Changes to a minibinder against a Gaiavirus homoendonuclease

The most distinctive residue at this site on the Gaiavirus homoendonuclease is a tryptophan, set in a loop just ahead of two acidic residues. The binder was an 87-residue helical miniprotein. All structures here are models of target and binder together, and every outcome is a prediction drawn from them, not a measurement.

Target: MSGLSERGQSGPLAKDEPRGSQKETRDTKLWAKYKLTPEAYEKLLDKQGGGCAICGSKSSQSKGRDYLFVDHDHSCCPGAKSCGKCIRALLCHPCNMLIGHAWEDIKILQSAIDYLSEYAKQ

Starting binder: MTFEEYLKDDEFRSMMGSGFDMAYHIYKRNGEFDAKRMLSLVDRIAQYAGDNDDESQKKILRFGADIYKKLGDKKLYNAVLKLIKEL

Here is the predicted structure of the unmutated complex.
Amino acid sequence: MSGLSERGQSGPLAKDEPRGSQKETRDTKLWAKYKLTPEAYEKLLDKQGGGCAICGSKSSQSKGRDYLFVDHDHSCCPGAKSCGKCIRALLCHPCNMLIGHAWEDIKILQSAIDYLSEYAKQ
Amino acid sequence: MTFEEYLKDDEFRSMMGSGFDMAYHIYKRNGEFDAKRMLSLVDRIAQYAGDNDDESQKKILRFGADIYKKLGDKKLYNAVLKLIKEL
């Protein structure tokens, strides 16, 4: 076997391309997973007022992520990828987890509202 | 992997947080909840984990696939495994 296992190269440049660009990596992932172009992402964001569709946060609230989480209809595409036609909105991490922990069940979310309202006393 | 094996994996349980307890209840109750909603939660956890670690994301997705297998949904089981291969 040719001993080309590793050429003491600096670890990050192992490849060919300017993979170092964080924006290009983001755009590649958005397309690969959601068929979402940067233009379509920005249009969604603008429609939502520039932030999370539920709470308005402009930050993903996830360390190292400079873009919001893409939410899609898991009844259409189960799993981590979307066909591109079932994208719903962009969410921050807490809101993405909120609807997941509520099992996407409106009755559970409404019960939580009722619970908090009872103790707010007005 | 079986749920019993996941139960012994402390790092995985910490990674899943409360999502593991929710999935465990479905496992014990033989799918009382809509499996798609449960796997929506698993996928959202995997999304978050994947920001920092592709292997963690794969492990969480594989756990989701094993839920499909436990519930007898071979189509969705295979679909998730195929997705993991693409990562």

The starting binder had no reliable placement on the target. Each step changed the working design, meaning the best one so far, and was compared with it.

1. R44E, in the binder's third helix, was computed to be unfavorable. The change reversed a charge, but the model could not place the binder reliably with either residue, so no contact explained the result.

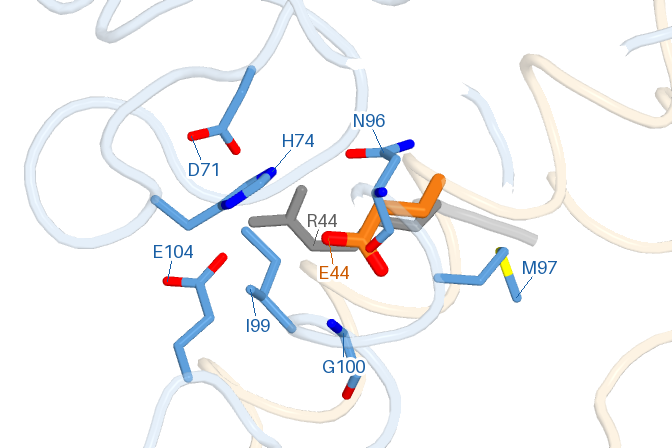
R44E near target D71, N96 and E104, with the old side chain in gray, the new one in orange and target residues in blue. Here and below, any dashes link polar atoms that lie close in one sampled model; only those that persist from model to model count as bonds in the text.

2. D43V was inferior by the score. It replaced the neighboring carboxylate with a branched hydrophobic group. The binding mode remained uncertain, leaving no interface to interpret, and the starting sequence stayed.

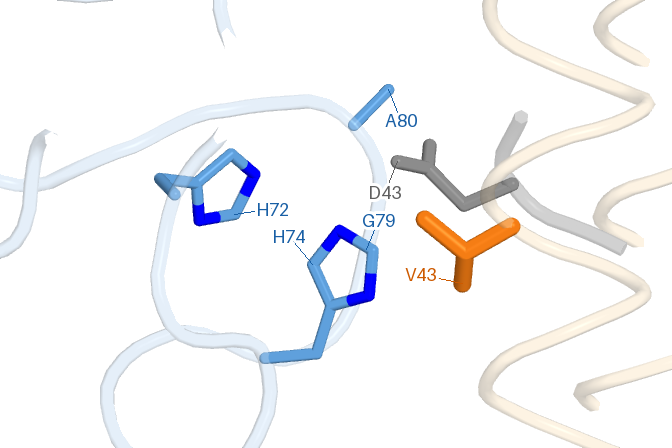
D43V with target H72, H74, G79 and A80.

3. With Q47E, the modelled interface improved greatly. The binder now had a well-defined position, in which E47 formed salt bridges with target K33 and R65 and lay against F69. Glutamate has about the same shape as glutamine, so the added charge probably mattered, anchoring helix 3 to this basic patch. This became the working design.

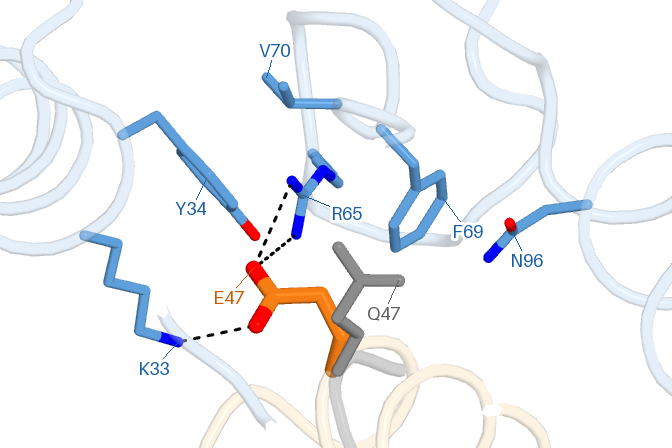
Q47E with target K33, R65 and F69.

4. L41F was computed to be strongly unfavorable. L41 had rested against the target's loop tryptophan, W103, whereas the phenylalanine met G100 and H101 instead. Elsewhere, binder M15 lost its contacts with target M97 and H101, and binder K36 left target P78. New polar contacts, including a salt bridge from binder R37 to target D105, did not compensate. The larger ring may have forced the surfaces to shift. The change was dropped.

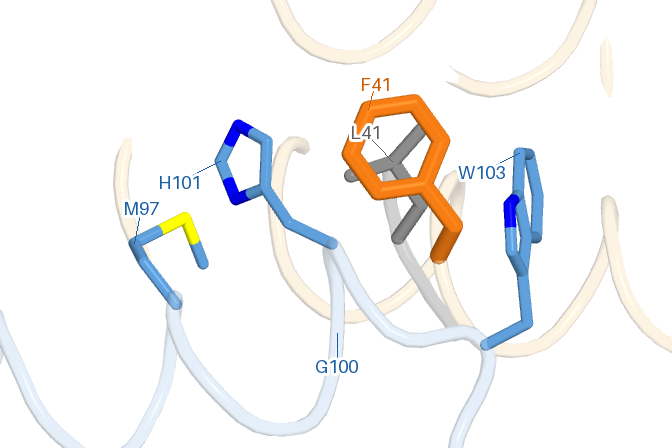
L41F with target M97, G100, H101 and W103.

5. A23G/L41F/Q57D improved the modelled interface. This time F41 reached target W103 as well as G100 and H101. In helix 2, G23 only grazed W103, where alanine had sat against it, while binder G19 gained a backbone hydrogen bond to W103 and M22 settled against its ring. Binder S18 gained a hydrogen bond to target H101, although binder S40 lost one to H74 and Y48 left target S62. Position 57, in helix 4, stayed at the fringe near target A80.

   Since L41F alone had done badly, its effect depended on its companions. Removing the methyl group at 23 plausibly made room around the tryptophan, but neither companion was tested separately. All three changes entered the working design.

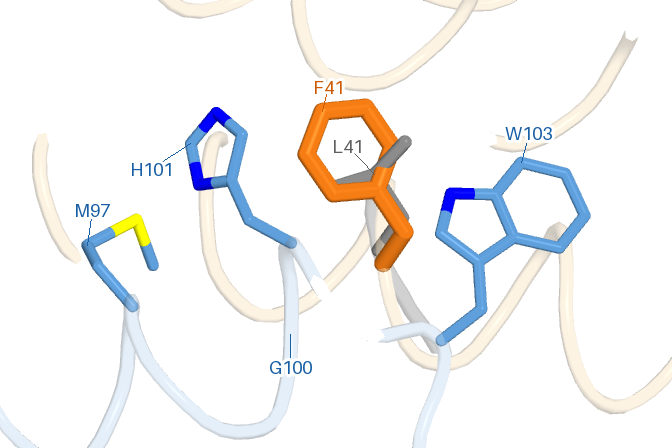
L41F in the A23G/L41F/Q57D design, with target G100, H101 and W103.

6. After A49L, the modelled interface deteriorated sharply, and the binder could no longer be placed with confidence. A49, late in helix 3, had made no consistent contact with the target, so the contacts offered no explanation. Alanine was retained.

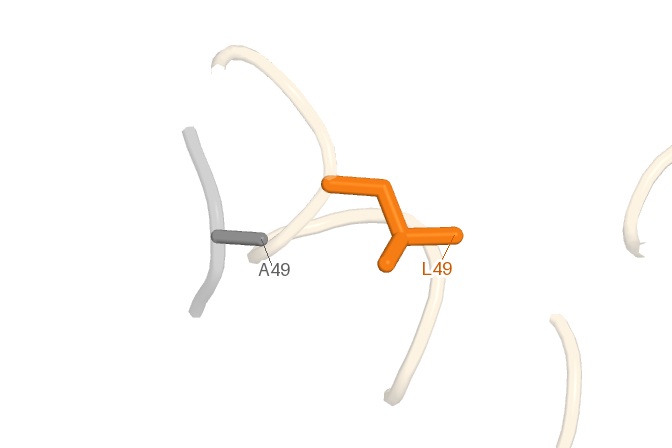
A49L, with no target residue close enough to be drawn.

7. D34T came out inferior by the score. D34, in the loop before helix 3, had just brushed target W103; threonine made no lasting contact, and binder K36 slipped off target P78. Aspartate often stabilizes the start of a helix, but threonine can too, so a subtle change in loop geometry was only a guess. D34 stayed.

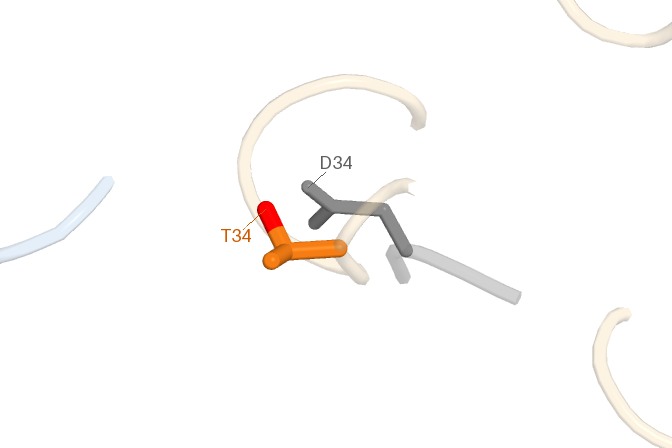
D34T, with no target residue near enough to show.

8. D43E was computed to be highly unfavorable. D43 had hydrogen-bonded to target H74 and nestled against H74, G79 and A80. With glutamate, the model found no dependable binding mode. The charge was unchanged, which suggested that this loop-lined niche suited the shorter reach of aspartate. The working design was kept.

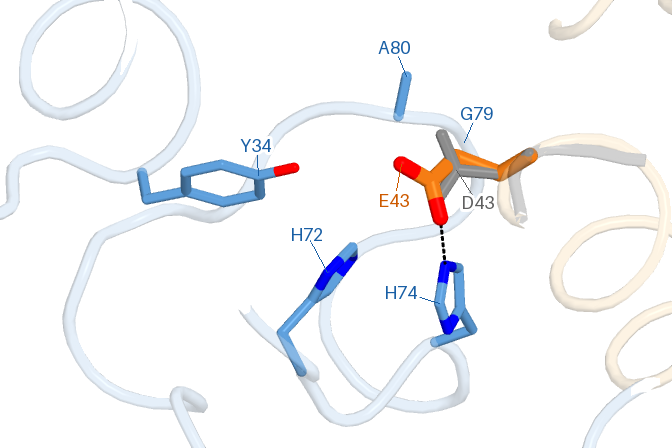
D43E with target H74, G79 and A80.

9. G17N/A49L/L81K left the modelled interface about level. None of these positions, in helices 2, 3 and 5, held a steady contact with the target before or after. Binder M15 gained packing against target H101 and L39 against P78, while D43 lost its contact with G79. The leucine that had been so costly in step 6 was tolerated in this company, for reasons the contacts did not reveal. Nothing was carried forward.

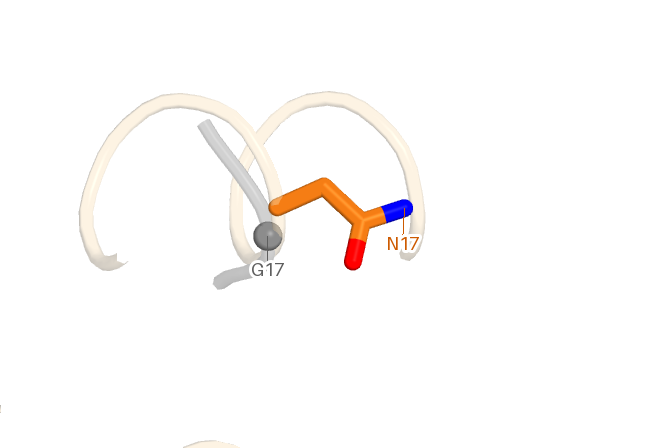
G17N, with no target residue within drawing range.

10. S40V/D43A/Y68P was far inferior by the score. V40 remained against target H74 but could not make serine's hydrogen bond to E104. A43 kept touching H74 and A80, yet lost the hydrogen bond to H74 and the contact with G79. P68 gave up a faint contact with target W103 and put a proline into helix 4, where it could disturb the fold. Binder M22, K36 and F41 also lost packing, although E47 gained a hydrogen bond to target Y34. Lost polar contacts and a strained helix were both plausible causes, and the set was discarded.

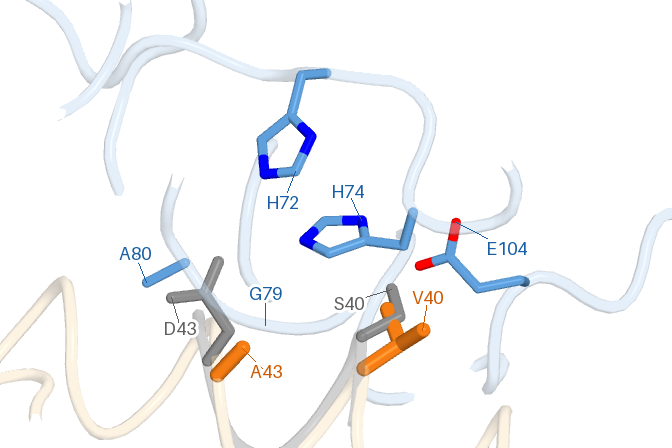
D43A and S40V with target H74, G79, A80 and E104.

11. Under M22I/R29K/L39N, the modelled interface deteriorated. M22 had lain across target W103 and I108; the shorter, branched isoleucine met H101 instead. K29 did not keep arginine's salt bridge to target D105, despite having the same charge. N39 made firmer contact with target P78 than leucine had. Binder D51 gained a salt bridge to the target's own K29, but E47 lost its bridge to K33. A looser hold around the tryptophan loop was a likely contributor, though no change was isolated, and none was kept.

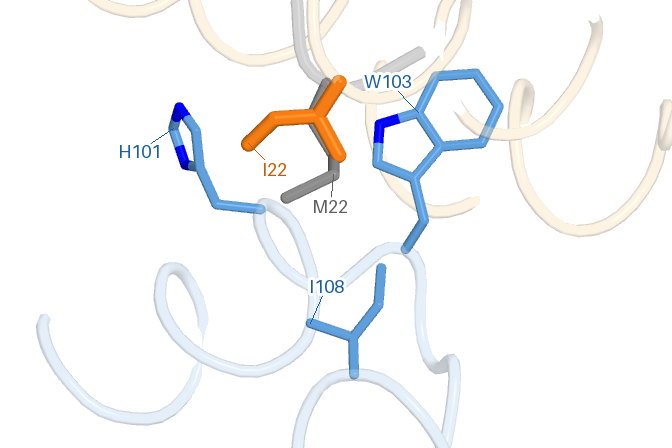
M22I with target H101, W103 and I108.

12. D43E/Y48K/Y68F was computed to be very unfavorable. Here E43 did find a place, hydrogen-bonding to target H74 and the backbone of G79 and A80, though it no longer packed against H74. K48 touched target H93 as tyrosine had, F68 lost the slight contact with W103, and binder K36 left P78. The extra hydrogen bonds did not rescue the design. That agreed with step 8, but the other changes could have shared the blame. The working design stood.

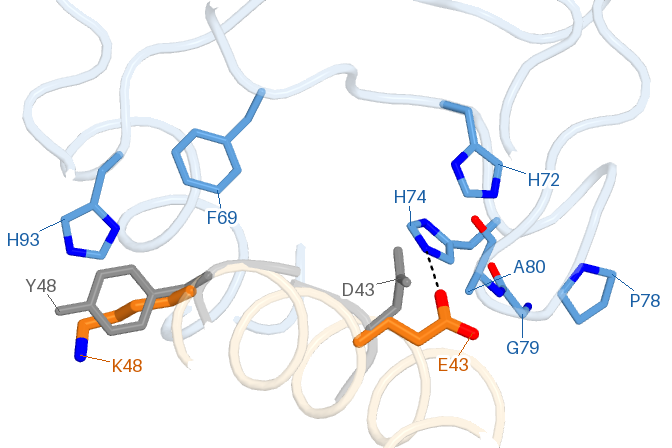
D43E and Y48K with target H74, G79, A80 and H93.

13. M38Y proved inferior by the score. Both side chains at this helix 3 position lay against target W103, but with tyrosine, binder G19 lost its backbone hydrogen bond to that residue. A new contact between binder L39 and target P78 did not make up for it. Flexible methionine probably fitted around the tryptophan more easily than a rigid ring, and it was retained.

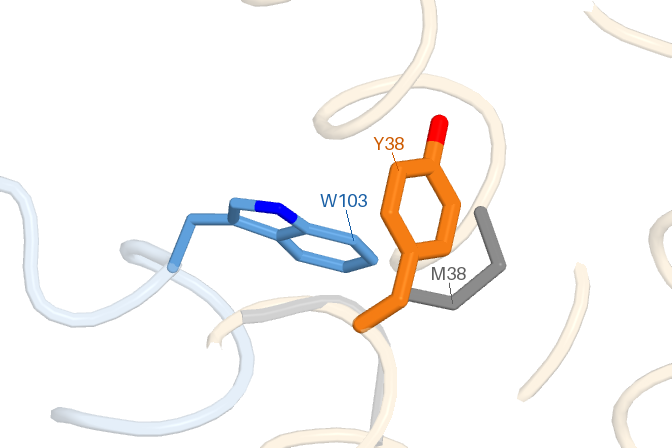
M38Y with target W103.

14. Y48F was computed to be essentially neutral. Either ring rested against target H93, and no other contact changed, so the hydroxyl appeared dispensable. With nothing gained, tyrosine stayed.

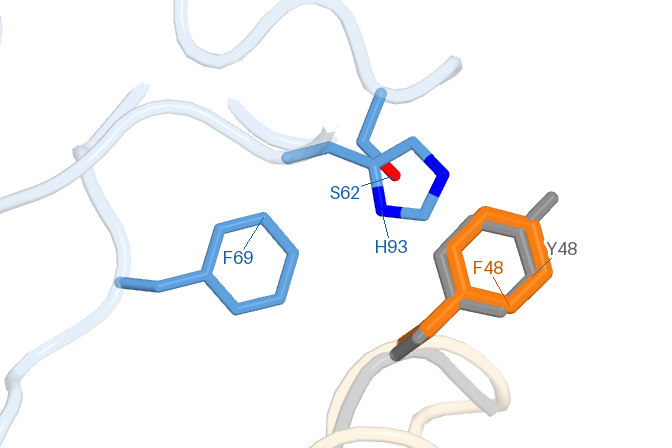
Y48F with target S62, F69 and H93.

15. With R37W/S40N/G50A, the modelled interface deteriorated severely, and the binder's placement became uncertain. R37 had both flanked target W103 and formed a salt bridge with D105, a pairing that tryptophan cannot make. S40 had fitted against target H74 while hydrogen-bonding to E104, and asparagine may have been too large there. G50, in the loop after helix 3, had only skimmed target K29, but alanine could have restricted the turn. These effects could not be separated, and all three changes were dropped.

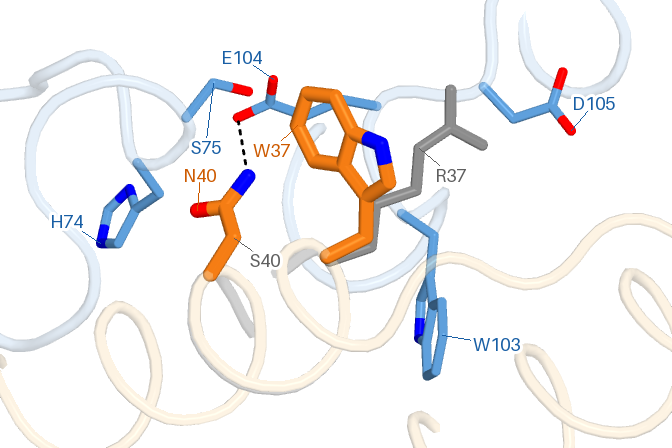
R37W and S40N with target H74, W103, E104 and D105.

16. M15Y/E47Q/N52I was computed to be unfavorable. Y15 preserved the contact with target M97 and the backbone hydrogen bond to H101, adding packing against H101. In the loop, I52 stayed against target K33 and gained a backbone hydrogen bond to it. Q47 kept F69 and hydrogen-bonded to the backbone of target V70, but the salt bridges to K33 and R65 were gone. Given step 3, that loss was the likeliest cause, although it was not isolated here. The set was not adopted.

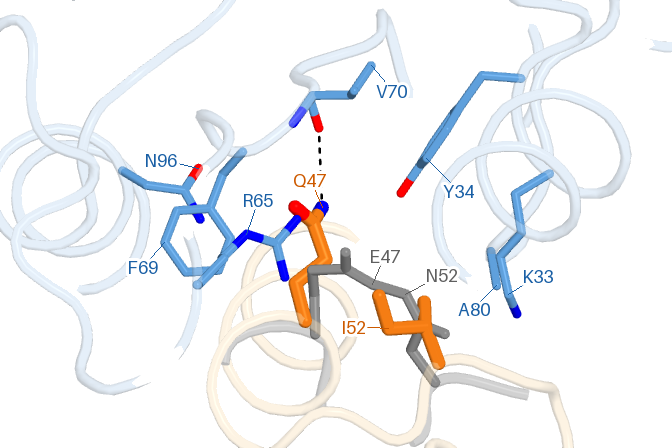
E47Q and N52I with target K33, R65, F69 and V70.

The best design overall came from step 5. It carried A23G/L41F/Q47E/Q57D, had a confidently predicted interface, and was far superior to the start by the score.

Final binder: MTFEEYLKDDEFRSMMGSGFDMGYHIYKRNGEFDAKRMLSFVDRIAEYAGDNDDESDKKILRFGADIYKKLGDKKLYNAVLKLIKEL

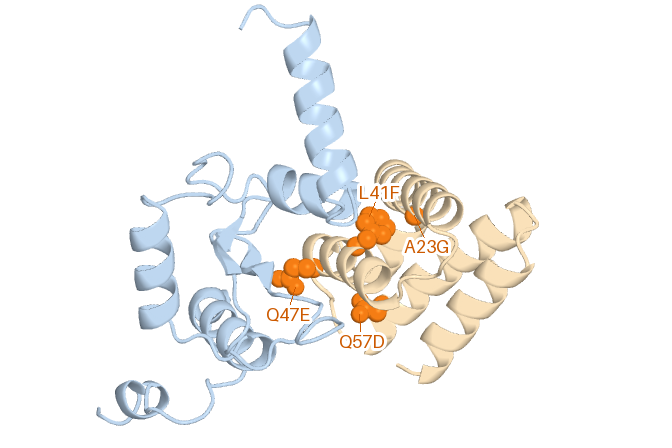
The final complex, with the target in pale blue, the binder in pale orange and the side chains that differ from the start as orange spheres.

For this target, the predictions favor an acidic residue at binder position 47, facing target K33 and R65. They also favor a close, largely hydrophobic cradle for target W103, built from binder M22, I26, M38 and F41, with a backbone hydrogen bond from G19. Phenylalanine at 41 was favorable only alongside G23 and D57.

The target's acidic residues were met by arginines: binder R29 and R37 paired with D105, and R44 with D71 and E104, despite lying near target R88. Beside target H74, the models favor short polar side chains, serine at 40 and aspartate at 43. At the edges, binder M15 covered target M97, and either tyrosine or phenylalanine at 48 suited target H93.

The predictions argue against neutralizing position 47, lengthening D43 or stripping its polarity, and crowding the tryptophan with a ring at 38. Even positions away from the target, such as 49, call for checking in each new combination.